# Side-chain replacements in an antibody Fv against Bordetella N-acetyltransferase YedL

The target was YedL: MELETAYWDGELVIAVQPREARMSHWIHAPRAWRSLDGQMLFDLTDSDWDLYGVSGDDEDCLVLALRRYPGAGPLVRLTIARGSLDMHLEGRSLPADDLLQQLQAWTDA

The starting Fv, with heavy (HC) and light (LC) chains each numbered sequentially, was: VH: EVQLVESGGGVVQPGRSLRLSCAASGFTFGDAFMHWVRQAPGRGLEWVAVIEFGTGKTHYVDSVKGRFTISRDNSKNTLYLQMNSLRAEDTAVYFCASPKSPGTPNLEYWGQGTLVTVSS VL: DIQMTQSPSSLSASVGDRVTITCRASQSIDFELNWYQQKPGKAPNLLIFAISFLQSGVPSRFSGSGSGTEFTLTISSLQPEDFAAYYCLQDYDYPWTFGQGTRLEIK

All structures and binding outcomes described here were computed, and none was measured.

## HC Gly103 to Asp

This CDR-H3 replacement was predicted to be neutral, and the starting design remained the template. The glycine backbone had hydrogen-bonded to target His28, whereas aspartate lay against target Trp26 and bonded to its backbone. HC Pro102 took over the bond to His28, which may explain the even result.

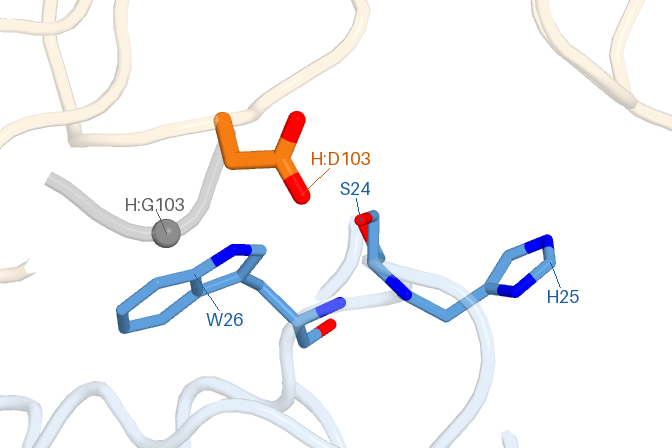
HC Gly103 to Asp near target Ser24, His25 and Trp26, with the old binder overlaid on the new pose (old side chain gray, new orange, target blue). The close-ups each come from a single predicted structure, whose polar contacts are dashed; the description keeps to bonds found in a majority of the models.

## LC Phe53 to Ala and Asp91 to Asn

Predicted affinity decreased sharply with this pair. In the template, LC Phe53 covered target Val63, Ala65, Leu75 and Arg77, and LC Asp91 hydrogen-bonded to target Tyr52. The variant could not be placed reliably. Stripping a ring from a largely nonpolar patch was a plausible cause, although neither replacement was tested alone.

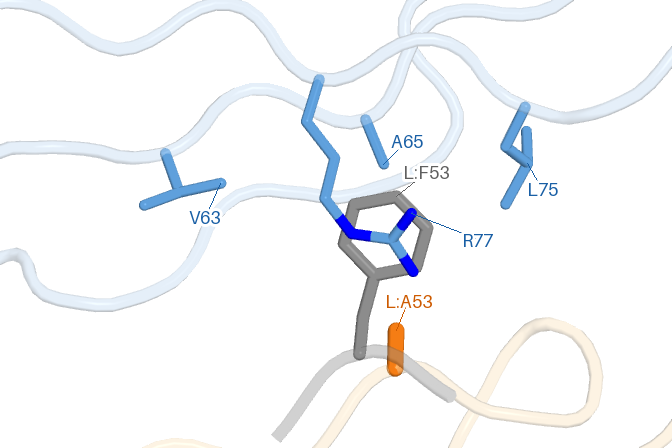
LC Phe53 to Ala beside target Val63, Ala65, Leu75 and Arg77.

## HC Phe53 to Asp; LC Ala50 to Leu

This variant came out far behind in the prediction and had no dependable pose. HC Phe53 had rested on target Met1, Leu3 and Pro18, a hydrophobic surface ill suited to a carboxylate. LC Ala50 had sat against target Tyr52, where leucine may have been too bulky.

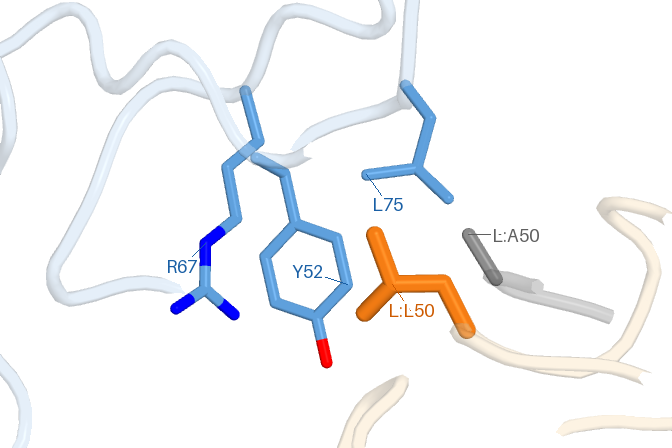
LC Ala50 to Leu with target Tyr52, Arg67 and Leu75.

## HC Gly103 to Ser and Thr104 to Ile; LC Phe31 to Met and Ser52 to Trp

The result was a much poorer predicted binder. In the template, HC Gly103 bonded to target His28, HC Thr104 lay on target Tyr52 and Gly53, and LC Phe31 met target Tyr52, Arg67 and Leu75. LC Ser52 only grazed target Arg77. Added bulk may have spoiled the fit, but without a trustworthy pose the cause remained open.

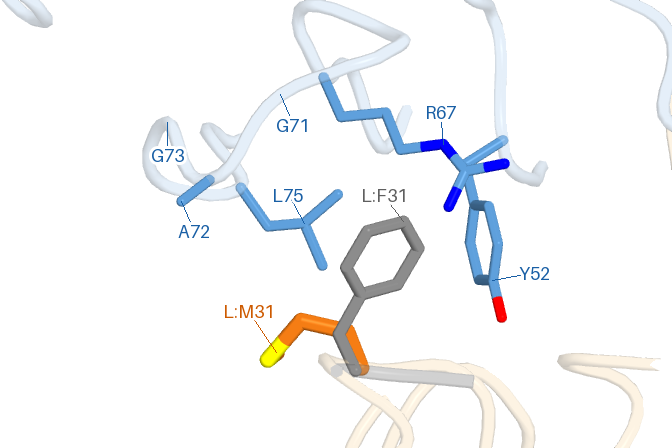
LC Phe31 to Met near target Tyr52, Arg67 and Leu75.

## HC Ser101 to His

This replacement was predicted to be beneficial, and the variant became the template. Serine had offered only a hydrogen bond to target Tyr7. Histidine kept that bond while packing against target Tyr7, Val54 and Asp57, and neighbouring HC Pro102 gained contact with target Thr5. The imidazole probably filled empty space without sacrificing a polar partner for the tyrosine.

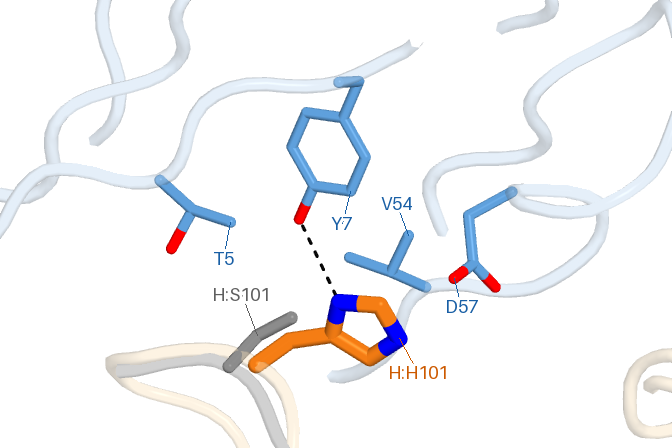
HC Ser101 to His among target Thr5, Tyr7, Val54 and Asp57.

## HC Phe53 to Leu; LC Phe31 to Ser, Ser56 to Arg and Tyr94 to Arg

Predicted affinity decreased relative to the new template. LC Arg56 exchanged a bond to the target Gly56 backbone for a salt bridge with target Asp58. However, HC Leu53 lost target Pro18, LC Ser31 lost target Arg67, and LC Arg94 left target Ser24. Hydrogen bonds elsewhere to target Ser24 and His25 also disappeared. The new ion pair apparently could not offset these losses.

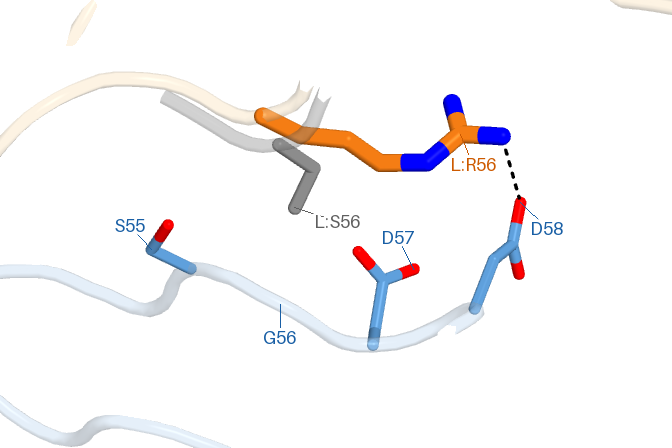
LC Ser56 to Arg alongside target Ser55 through Asp58.

## HC Asp31 to Ser and Thr104 to Asp

Together these were predicted to be deleterious. HC Ser31 preserved the contact with target Leu3, but HC Asp104 lost target Tyr52 and retained only Gly53. The adjacent backbone bond from HC Gly103 to target His28 was also lost. This suggested, without isolating the effect, that charge was unwelcome in this closely packed part of CDR-H3.

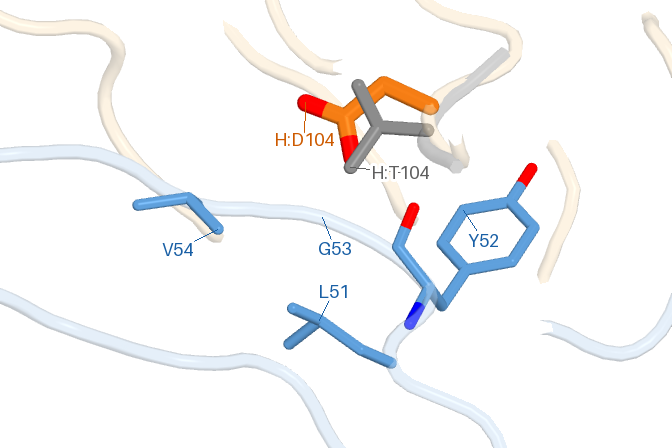
HC Thr104 to Asp against target Leu51 through Val54.

## HC Phe33 to Asn and Asn106 to Leu

This pair came out ahead in the prediction and was carried forward. HC Asn106 had scarcely reached target Tyr52, whereas leucine packed against it. New hydrogen bonds joined LC Asn34 to that tyrosine and HC His101 to the target Val54 backbone. Meanwhile, HC Asn33 and HC Glu52 both lost their hold on target Trp26. Better enclosure of Tyr52 seemed to outweigh that cost.

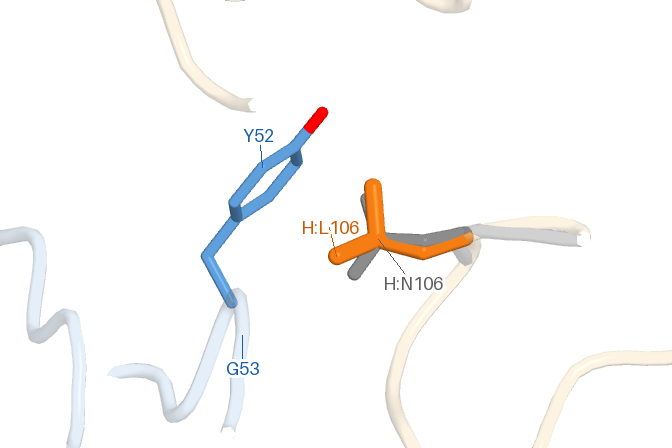
HC Asn106 to Leu beside target Tyr52 and Gly53.

## HC Phe53 to Leu; LC Asp30 to Glu, Ser56 to Ile and Asp91 to Trp

A large decrease in predicted affinity followed, and the pose shifted. LC Trp91 still touched target Tyr52 but lacked the aspartate's hydrogen bond. LC Ile56 traded bonds with target Asp58 and Glu59 for packing on target Val54 and Ser55, and LC Glu30 left target Ala72. HC Leu53 moved from target Leu3 to Ser24 and Trp26. The damage probably spread through the shift, since HC Lys100 lost its salt bridge to target Asp57 and HC His101 separated from target Tyr7.

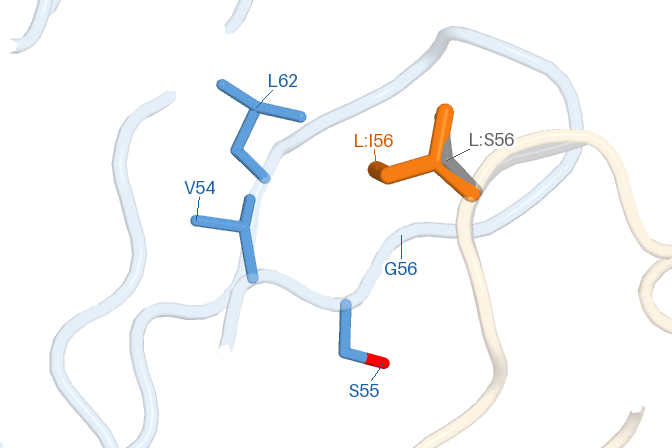
LC Ser56 to Ile near target Val54, Ser55 and Gly56, with the old binder overlaid on the new pose.

## HC Glu52 to Gln and Leu106 to Ala; LC Asp30 to Ser and Glu32 to Tyr

This combination was predicted to be strongly deleterious. LC Tyr32 packed on target His25 and Tyr52 but reduced the salt bridge with target Arg67 to a hydrogen bond. HC Ala106 no longer reached target Tyr52, which also lost HC Thr104 and LC Asn34. HC Gln52 gained packing on target Trp26, while LC Ser30 loosened from target Ala72. The losses around Tyr52 and Arg67 offered the likeliest explanation.

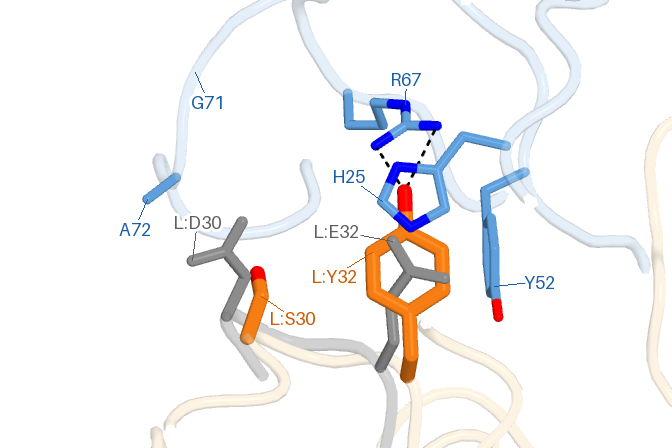
LC Glu32 to Tyr and Asp30 to Ser with target His25, Tyr52, Arg67 and Ala72.

## HC Gly54 to Leu and Lys57 to Glu; LC Phe31 to Val and Gln55 to Ala

The variant was a better predicted binder, and all four replacements entered the template. Where glycine had made no lasting contact, HC Leu54 settled onto target Met1, Pro18 and Trp26. This hydrophobic gain may have paid for apparent costs elsewhere. HC Glu57 kept a bond to target Ser24 but turned a salt bridge with target Glu20 into a like-charge approach, and LC Val31 held only target Leu75. LC Ala55 stayed peripheral, while adjacent LC Leu54 gained a backbone bond to target Ser55. Individual contributions could not be separated.

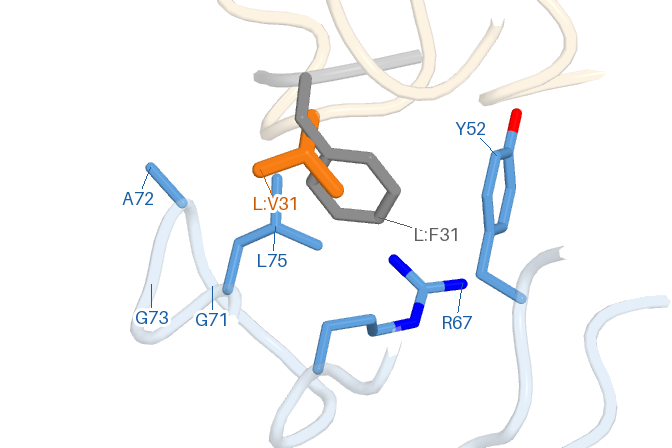
LC Phe31 to Val near target Tyr52, Arg67 and Leu75.

## HC Leu106 to Ala; LC Asp93 to Glu

The prediction put this pair behind the template. Alanine at HC 106 again gave up target Tyr52. LC Glu93, despite keeping the charge, lost the aspartate's salt bridge to target Arg22. Side-chain length therefore appeared to matter at both sites, though either loss could have dominated.

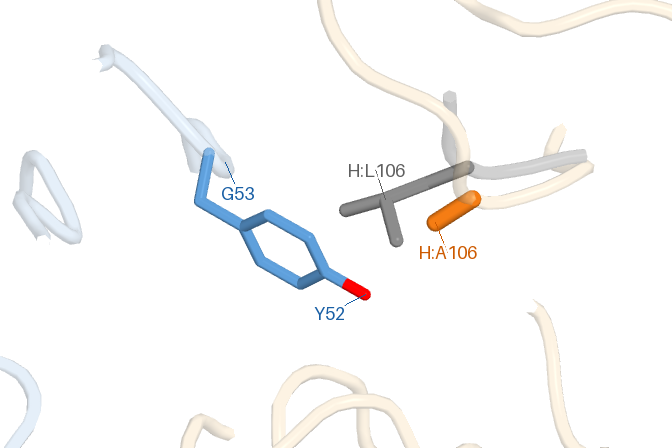
HC Leu106 to Ala beside target Tyr52 and Gly53.

## HC His59 to Asn, Gly103 to Asp and Thr104 to Val; LC Ser52 to Gly

Predicted affinity fell steeply. HC Asn59 lost the hydrogen bond to target Ser24, and HC His101 and Pro102 lost packing on target Asp57 and Thr5, respectively. Yet HC Asp103 kept its backbone bond to target His28 and added target Leu3 and Val16, HC Val104 added target Leu51, and LC Gly52 remained marginal. The contacts did not readily explain so large a fall. A carboxylate beside nonpolar residues may have contributed, although the same replacement had been neutral alone in the starting design, where it faced target Trp26.

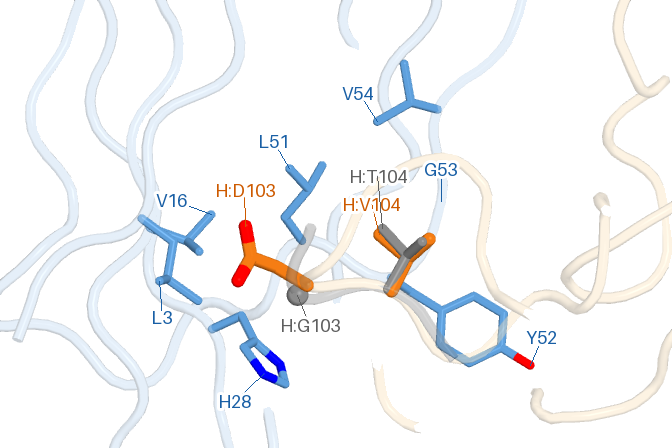
HC Gly103 to Asp and Thr104 to Val among target Leu3, Val16, His28, Leu51 and Tyr52.

## HC Pro102 to Thr

This replacement left predicted affinity essentially unchanged and was not retained. Proline had packed on target Leu3 and Thr5. Threonine kept the former contact and hydrogen-bonded to the latter, apparently an even exchange for a small side chain bearing both methyl and hydroxyl groups.

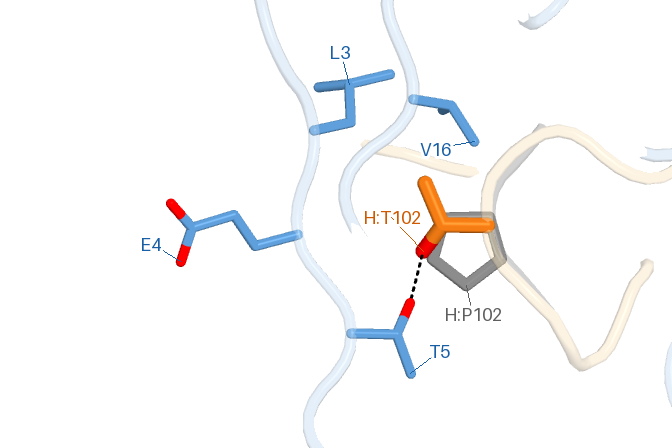
HC Pro102 to Thr near target Leu3, Thr5 and Val16.

## HC Phe53 to Leu and Leu54 to Tyr; LC Phe49 to Asn and Asp93 to Asn

These replacements gave a poorer predicted binder. LC Phe49, a framework residue, had lain along the target strand from Tyr52 to Ser55, which asparagine hardly reached. LC Asn93 made a hydrogen bond in place of the salt bridge to target Arg22, and HC Leu53 lost target Met1. HC Tyr54 packed broadly and bonded to target His28, but this seemingly did not compensate.

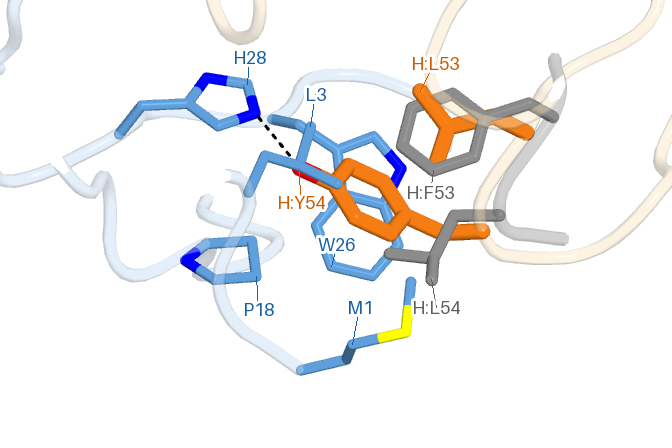
HC Leu54 to Tyr and Phe53 to Leu with target Met1, Leu3, Pro18, Trp26 and His28.

## HC Glu108 to Tyr; LC Asp30 to Ser, Asp93 to Trp and Tyr94 to Phe

This set was predicted to be deleterious. HC Tyr108 gained a bond to the target Val54 backbone, and LC Ser30 lost only a glancing contact with target Gly71. LC Trp93 leaned on target His25 at the expense of the target Arg22 salt bridge, while LC Phe94 and HC His59 both disengaged from target Ser24. The lost polar interactions probably mattered more than the new contacts.

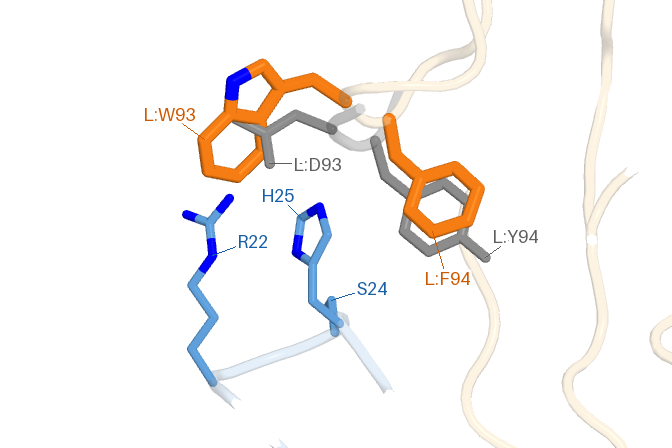
LC Asp93 to Trp and Tyr94 to Phe near target Arg22, Ser24 and His25.

## The resulting design and the preferences of YedL

The best design overall was: VH: EVQLVESGGGVVQPGRSLRLSCAASGFTFGDANMHWVRQAPGRGLEWVAVIEFLTGETHYVDSVKGRFTISRDNSKNTLYLQMNSLRAEDTAVYFCASPKHPGTPLLEYWGQGTLVTVSS VL: DIQMTQSPSSLSASVGDRVTITCRASQSIDVELNWYQQKPGKAPNLLIFAISFLASGVPSRFSGSGSGTEFTLTISSLQPEDFAAYYCLQDYDYPWTFGQGTRLEIK

It carried HC Phe33 to Asn, Gly54 to Leu, Lys57 to Glu, Ser101 to His and Asn106 to Leu, with LC Phe31 to Val and Gln55 to Ala. It was a far better predicted binder than the starting Fv, and its interface was modelled with confidence.

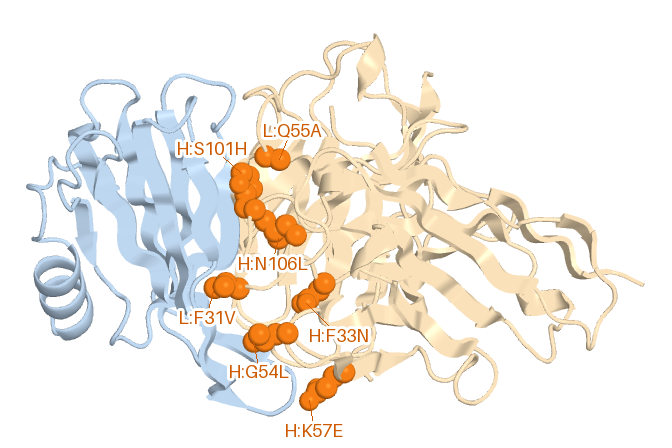
The final complex, with the target pale blue, the binder pale orange and the replaced side chains as orange spheres.

The predictions favored a binder that enclosed target Tyr52, with packing from HC Thr104, Pro105 and Leu106 and LC Phe49 and Ala50, and hydrogen bonds from LC Asn34 and Asp91. They also favored hydrophobic cover on either side: LC Phe53 over target Val63, Ala65 and Leu75, and HC Phe53 and Leu54 over target Met1, Leu3, Pro18 and Trp26. At HC 101, a ring able both to pack and to bond with target Tyr7 gave the only gain traceable to a single replacement. The preferred design also paired LC Glu32 with target Arg67, LC Asp93 with target Arg22, and HC Lys100 with target Asp57.

Variants fell behind in the prediction when they removed the rings at HC 53, LC 49 or LC 53, shortened HC Leu106, replaced HC Thr104, or altered the acids at LC 32, 91 or 93. Those changes always came in combination, so they marked risks to avoid rather than established individual penalties.